User: The target is a GIY-YIG domain-containing protein, and the binder is a nanobody, numbered sequentially along its chain.

Target sequence: MHFVYIVRCADGTLYTGYALDPDERVKVHNSGRGAHYTAGRRPVCLVYSESFATKSAALRREHRLKRCTRAQKQALISTAGRD

Starting nanobody: EVQLVESGGGLVQPGGSLRLSCAASGRPISTLTMAWYRQAPGKGRELVAGIYIFDTTEYADSVKGRFTISRDNAKNTLYLQMNSLRPEDTAVYYCAANRPGRRGFNMYNEDNFKYWGQGTLVTVSS

Co-folded model of the target and the binder:
Amino acid sequence: MHFVYIVRCADGTLYTGYALDPDERVKVHNSGRGAHYTAGRRPVCLVYSESFATKSAALRREHRLKRCTRAQKQALISTAGRD
Amino acid sequence: EVQLVESGGGLVQPGGSLRLSCAASGRPISTLTMAWYRQAPGKGRELVAGIYIFDTTEYADSVKGRFTISRDNAKNTLYLQMNSLRPEDTAVYYCAANRPGRRGFNMYNEDNFKYWGQGTLVTVSS
């Protein structure tokens, strides 16, 4: 499966990414070997994810979410179910 | 809680068109991930089309280019426009919904949908 995810950084900002395994990707971010943006804003935590059958579907969704404002991303996170 | 009621099913000739509706109540559909599933006789349920919050859509390969999922937030209704229908599209069609998951929500896994309608039968035959 292919994932689009959102992490919350230590400064409260949100970062949207793509991964095959979001939990492993978060460990990479927190080691400082992830994206430049997150390396200076550690620790980060996973707050949202969606899965897709194909990489192209996930990348299209990632592009859509990266165009969202912070307020829109926060609304999405707040709407997510709490199982 | 969310209630879903499908309508618009019926008998249609091959090559024809049909529009399914799913009226939702209990929660604005703008806060839900929604999908159409279908179940043909003797088969399991399968995803037909889905729509995420902020309107990213997904389609099963078998319906791409023929079916369109959409919704009207003001009417709180999900739609499936079905064009170029074929006999293999014959099935009971179900509307499904849930809040988006915090992690690992998979639209292709029917167990990720909490709310289901009772279904509407679509028959495509000569």

All structures and binding outcomes here are computed predictions, not measurements. What happens in the first design, with T33F and G101R?

Model: The binder's Thr33, in CDR1, has no steady target contact, while Gly101, in CDR3, grazes target Tyr48, Ser49, Ala80 and Gly81. The pair is predicted to improve binding greatly, and this design becomes the template for further changes. Both new residues touch the target only lightly, but binder Gly104 gains hydrogen bonds through its backbone to target Ser49 and Ser51. CDR3 may be better seated, though neither change can be credited alone.

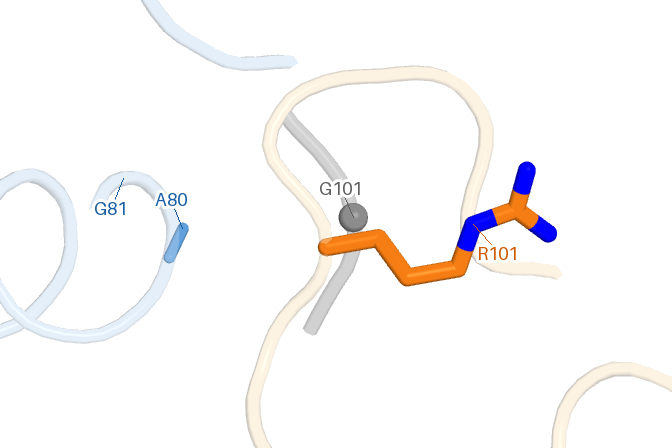
G101R beside target Ala80 and Gly81, with the old side chain in gray, the new one in orange and target residues in blue. These views use one predicted model apiece and draw its polar contacts as dashes; the discussion ignores those that don't recur across predictions.

User: What does Y52T do in CDR2?

Model: Binder Tyr52 rests against target Glu50, Phe52 and Arg61. The change is predicted to be very damaging, so the template stays. The nanobody cannot be placed reliably on the target, which leaves no contacts to explain the result.

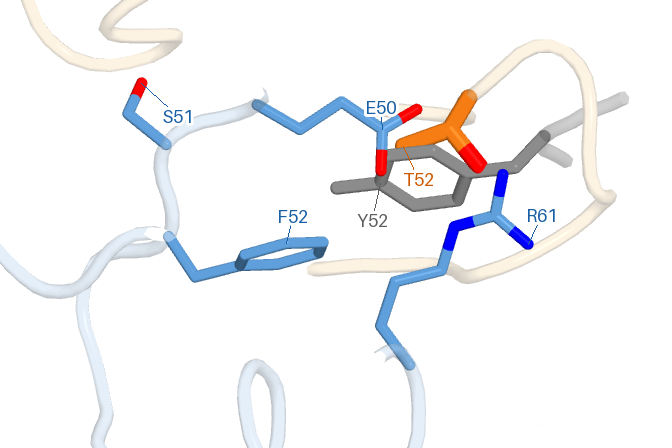
Y52T with target Glu50, Ser51, Phe52 and Arg61.

User: And Y52A?

Model: This removes the same ring from target Glu50, Phe52 and Arg61. The predicted effect is positive, and Ala52 enters the template. Alanine only brushes target Arg61, but binder Phe33 now leans on target Glu50, and binder Glu58 forms a salt bridge with target Arg60. A small side chain may let its neighbors settle. Since threonine fares so poorly, the lack of a branch near the backbone may matter too.

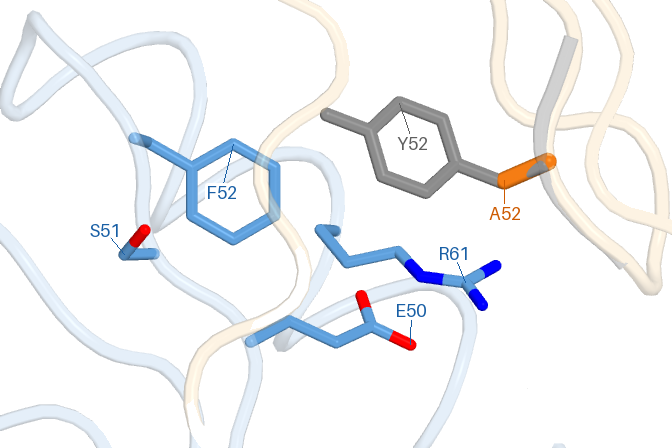
Y52A with target Glu50, Ser51, Phe52 and Arg61.

User: How does I53N fare?

Model: Binder Ile53 lies against target Leu76, and its backbone hydrogen-bonds to target Arg61. Asparagine is predicted to impair binding severely and is not kept. It adds a hydrogen bond to Arg61, but the Leu76 contact and binder Glu58's salt bridge disappear. A polar bond is probably poor compensation for hydrophobic packing here.

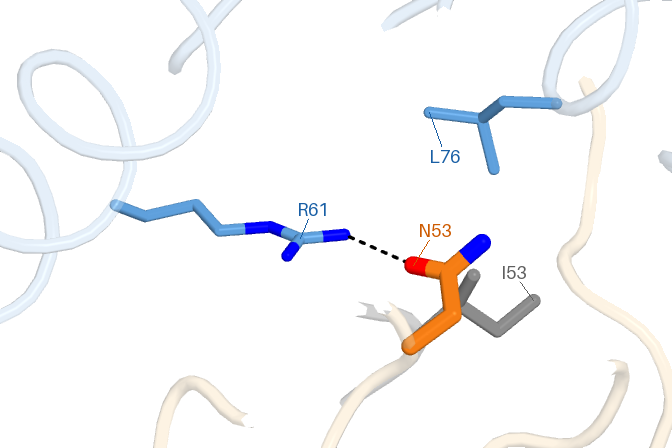
I53N near target Arg61 and Leu76.

User: What about G104R in CDR3?

Model: Binder Gly104 hydrogen-bonds through its backbone to Ser49 and Ser51, on a target strand. The change is predicted to be harmful, so glycine stays. Arginine reaches target Phe3 and holds on to Ser49, but loses the Ser51 bond. Glycine's flexibility may help the loop follow the strand.

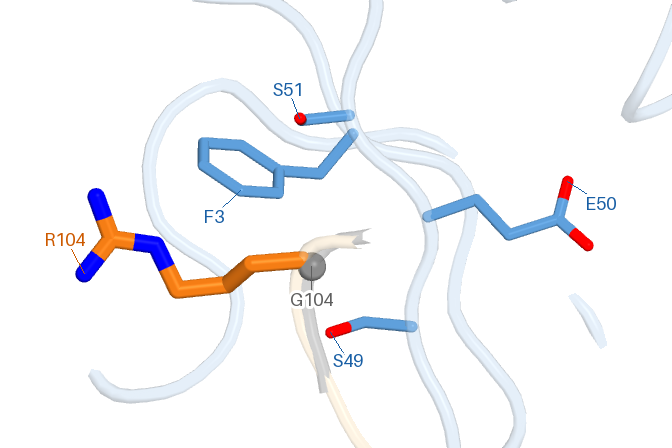
G104R with target Phe3, Ser49, Glu50 and Ser51.

User: What comes of F33I?

Model: Binder Phe33 sits against target Glu50. Isoleucine is predicted to be advantageous, and this design is the new template. Ile33 has no lasting target contact, so the benefit is probably indirect. Binder Thr56 and Glu58 gain contacts with target Arg60 and Ala57, respectively, and binder Arg102 bonds to the backbone of target Ile77, although binder Arg103 and Gly104 lose some contacts.

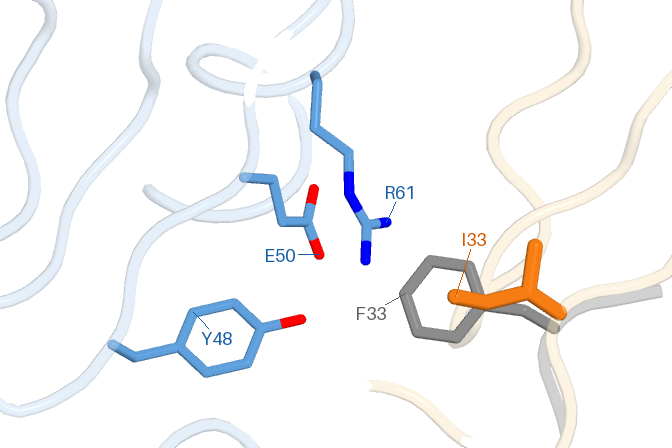
F33I with target Tyr48, Glu50 and Arg61.

User: Suppose R102T and N106S are made together.

Model: Binder Arg102 touches target Ile77 and Ala80 and bonds to the backbones of Ser49 and Ile77. Binder Asn106 touches target Met1 and bonds through its backbone to Ser51. The predicted effect is strongly negative, and neither change is kept. Thr102 loses Ile77, Ser106 only skims Met1 and Ser51, and binder Phe105 leaves target Met1 and Phe3. CDR3 seems to loosen, but this design cannot show which change is responsible.

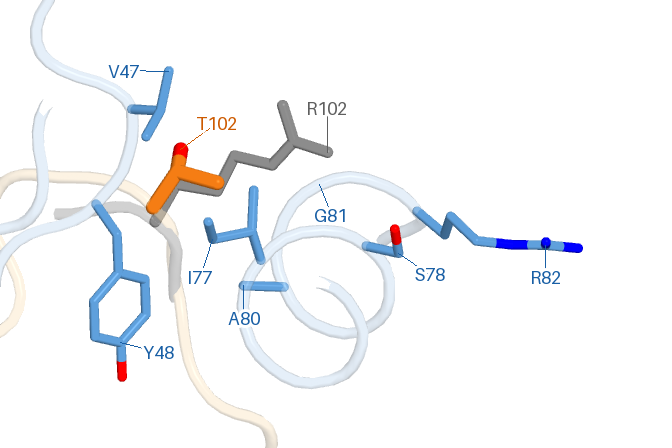
R102T with target residues including Tyr48, Ile77, Ala80 and Gly81.

User: What about A52T with I53P?

Model: Binder Ala52 lightly touches target Arg61, while Ile53 bonds to that arginine and contacts target Leu76. Together the changes are predicted to be highly damaging, leaving the template as it is. No dependable binding arrangement emerges. Proline restricts the backbone and threonine at 52 has already fared badly, so either could contribute.

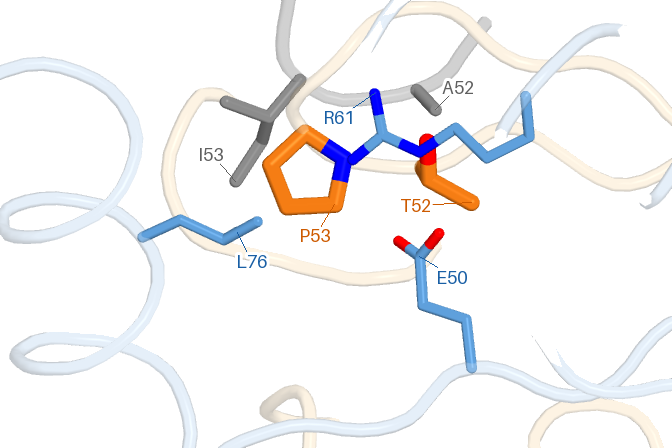
A52T and I53P with target Glu50, Arg61 and Leu76.

User: How does Y108S compare?

Model: Binder Tyr108 makes only glancing contact with target Phe52. Serine is predicted to impair binding, so tyrosine remains. Ser108 has no steady partner, and binder Glu58 trades target Ala57 and its Arg60 salt bridge for target Phe52. Binder Thr56 also loses Arg60. The tyrosine may support the interface indirectly by positioning the loops.

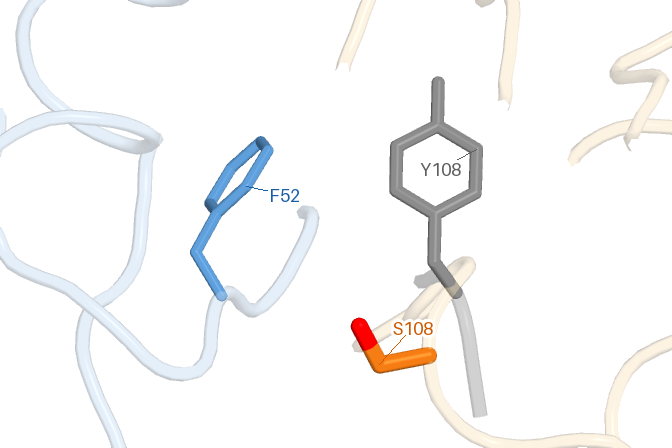
Y108S near target Phe52.

User: What happens with R103Y?

Model: Binder Arg103 forms a salt bridge with target Asp23. The change is predicted to be tolerated, with no clear gain, so the template keeps arginine. Tyrosine lies along target Leu46, Val47 and Tyr48 and hydrogen-bonds to the Leu46 backbone, which plausibly offsets the lost charge pair.

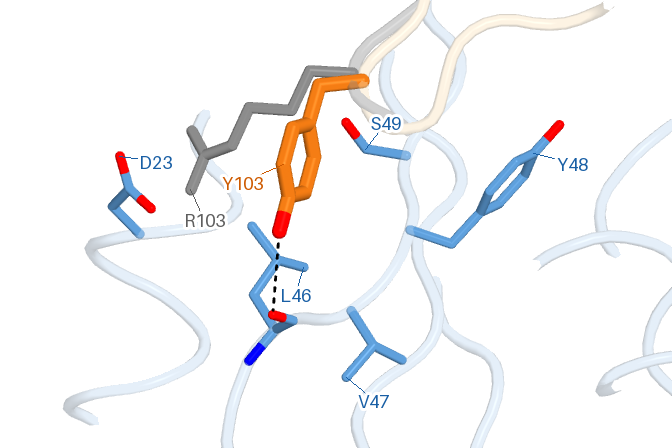
R103Y with target Asp23 and Leu46 through Ser49.

User: And the charge reversal D111K?

Model: Binder Asp111 has no consistent contact with the target. Reversing its charge is predicted to be harmless but no real help, and the template is unchanged. Lysine finds no partner either, probably because this position lies outside the interface.

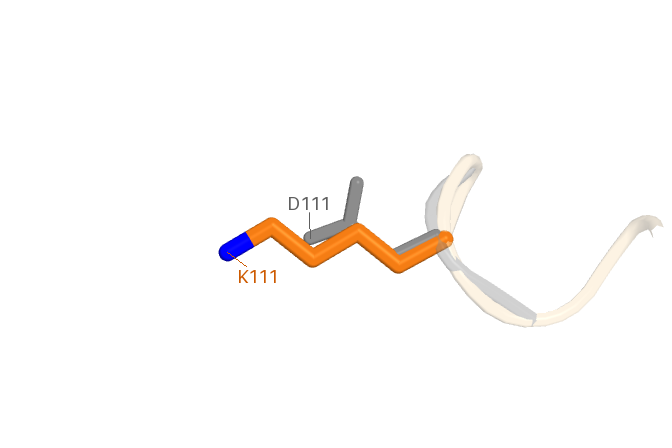
D111K, with no target residue close enough to be drawn.

User: What do R103P and G104R do together?

Model: Binder Arg103 pairs with target Asp23, and Gly104 bonds to the backbones of target Ser49 and Ser51. This combination is predicted to be very harmful and is set aside. Arg104 takes over Asp23, while binder Pro103 and Phe105 bond to the strand and binder Arg102 loses its Ser49 bond. The loop appears to slip out of register. G104R is unfavorable in an earlier template, but proline's share is unknown.

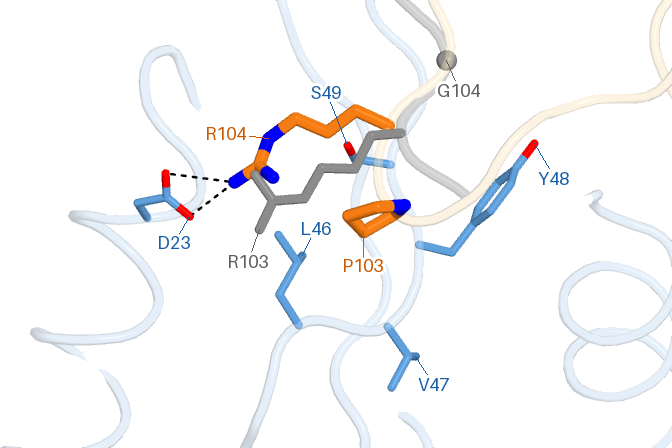
R103P and G104R with target Asp23 and Leu46 through Ser49.

User: How about R27E with R103L?

Model: Binder Arg27, in CDR1, grazes target Thr79, and Arg103 has its salt bridge to target Asp23. The predicted effect is negative, so both arginines stay. Glu27 makes no steady contact, Leu103 rests on target Leu46 and Tyr48, and binder Pro100 loses target Thr79. Since tyrosine is tolerated at 103, the missing salt bridge is unlikely to be the whole explanation, but the two changes cannot be separated.

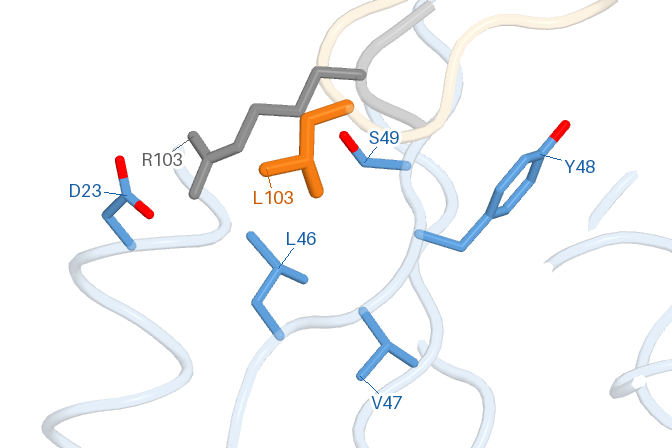
R103L with target Asp23 and Leu46 through Ser49.

User: What follows from A52Y and E58D?

Model: Binder Ala52 brushes target Arg61, while Glu58 touches target Ala57 and pairs with Arg60. The changes are predicted to impair binding and are not carried forward. Tyr52 again meets target Glu50, Phe52 and Arg61, and the shorter Asp58 keeps the salt bridge but loses Ala57. This fits the earlier preference for alanine at 52, though aspartate may also contribute.

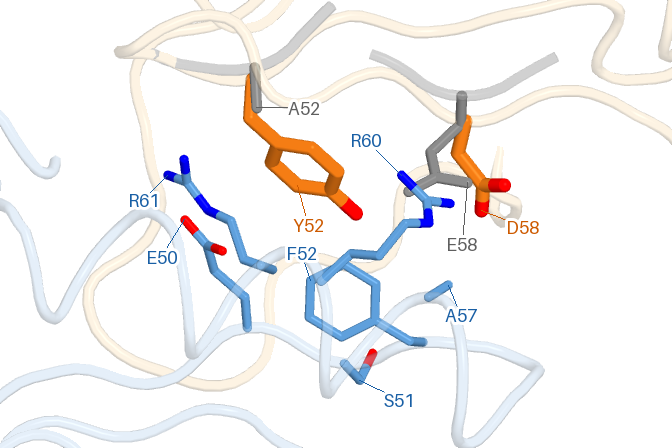
A52Y and E58D with target residues including Glu50, Phe52, Ala57, Arg60 and Arg61.

User: What does R102T do on its own?

Model: Binder Arg102 contacts target Ser49, Ile77 and Ala80. The predicted effect is about neutral, and the template retains arginine. Threonine preserves the backbone bond to Ser49 and adds bonds to target Gly81, which may make up for the lost contacts. That points to N106S, alone or in combination, as the likely problem in the earlier pair.

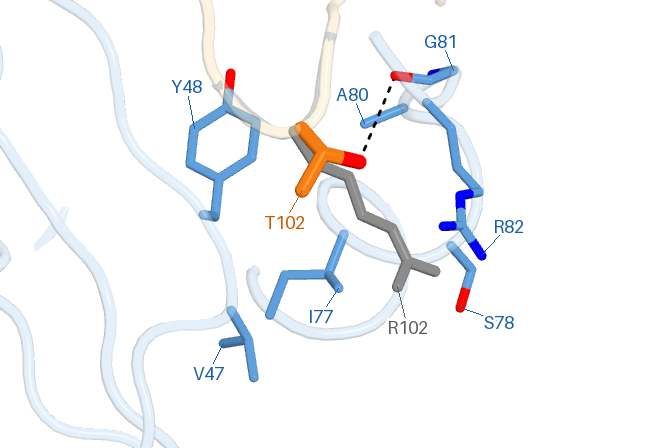
R102T with target residues including Ile77, Ser78, Ala80 and Gly81.

User: What about T56D with R101P?

Model: Binder Thr56 rests against target Arg60 and Arg61 and hydrogen-bonds to the latter, while binder Arg101 forms a salt bridge with target Asp83. The pair is predicted to be severely damaging, so the template stands. Asp56 gains salt bridges to target Arg61 and Arg64, but Pro101 loses Asp83, and binder Asn106 loses its backbone pairing with target Ser51. Proline may distort CDR3, or aspartate may fit poorly despite its charge, and neither is tested alone.

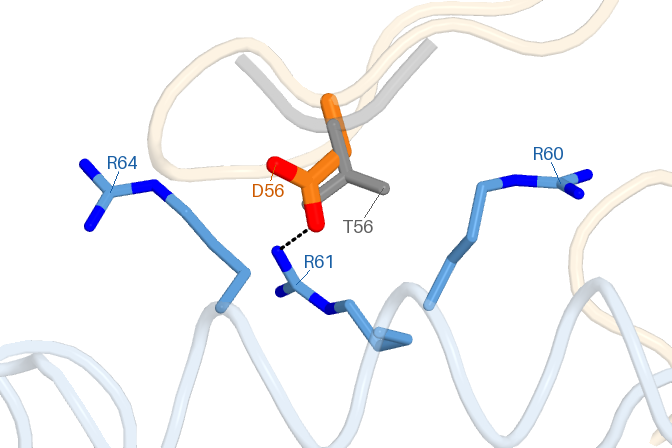
T56D with target Arg60, Arg61 and Arg64.

User: And R101Y?

Model: Binder Arg101 lies against target Asp83 and pairs with its charge. Tyrosine is predicted to be tolerated without a clear advantage, so it is not adopted. It contacts target Gly81 instead, and binder Pro100 loses target Thr79. The Asp83 salt bridge therefore seems replaceable.

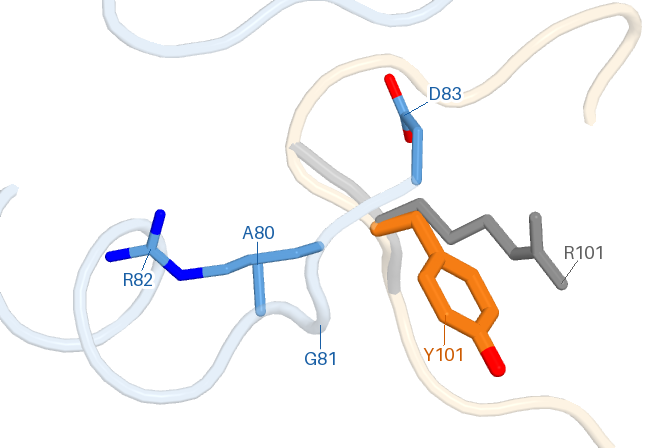
R101Y with target Ala80, Gly81, Arg82 and Asp83.

User: Which design ranks highest, and what does this target want from a binder?

Model: The best design carries T33I, Y52A and G101R relative to the start. Together they are predicted to improve binding greatly, and the interface is modelled with confidence.

Final nanobody: EVQLVESGGGLVQPGGSLRLSCAASGRPISTLIMAWYRQAPGKGRELVAGIAIFDTTEYADSVKGRFTISRDNAKNTLYLQMNSLRPEDTAVYYCAANRPRRRGFNMYNEDNFKYWGQGTLVTVSS

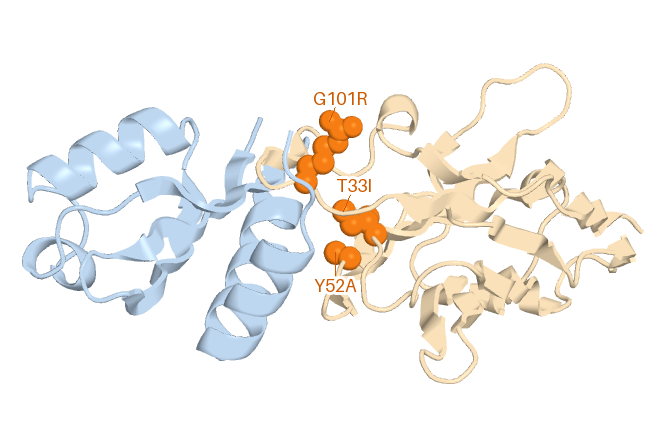
The whole final complex, with the target in pale blue, the binder in pale orange and side chains that differ from the start as orange spheres.

The predictions favor a binder that engages the target's helices with CDR2 and a strand with CDR3. In CDR2, hydrophobic Ile53 and Phe54 cover the patch around target Leu76, while polar Thr56 and acidic Glu58 meet target Arg61 and Arg60, although positions 54, 56 and 58 are never varied alone. Alanine at binder position 52, isoleucine at 33 and tyrosine at 108 are preferred despite little direct contact.

In CDR3, the favored arrangement pairs the backbones of Arg102, Gly104, Asn106 and Met107 with target Ser49 and Ser51, while binder Pro100 meets target Thr79 through Gly81 and binder Phe105 covers target Met1 and Phe3. Glycine at 104 and probably asparagine at 106 are worth preserving. Single changes to tyrosine at 101 or 103, or threonine at 102, are tolerated.

The predictions argue against threonine at binder position 52, asparagine at 53, arginine at 104 and serine at 108. They also suggest caution with proline at 53, 101 or 103, each seen only in a poorly ranked pair, and with adding salt bridges at the cost of the backbone pairing along the strand.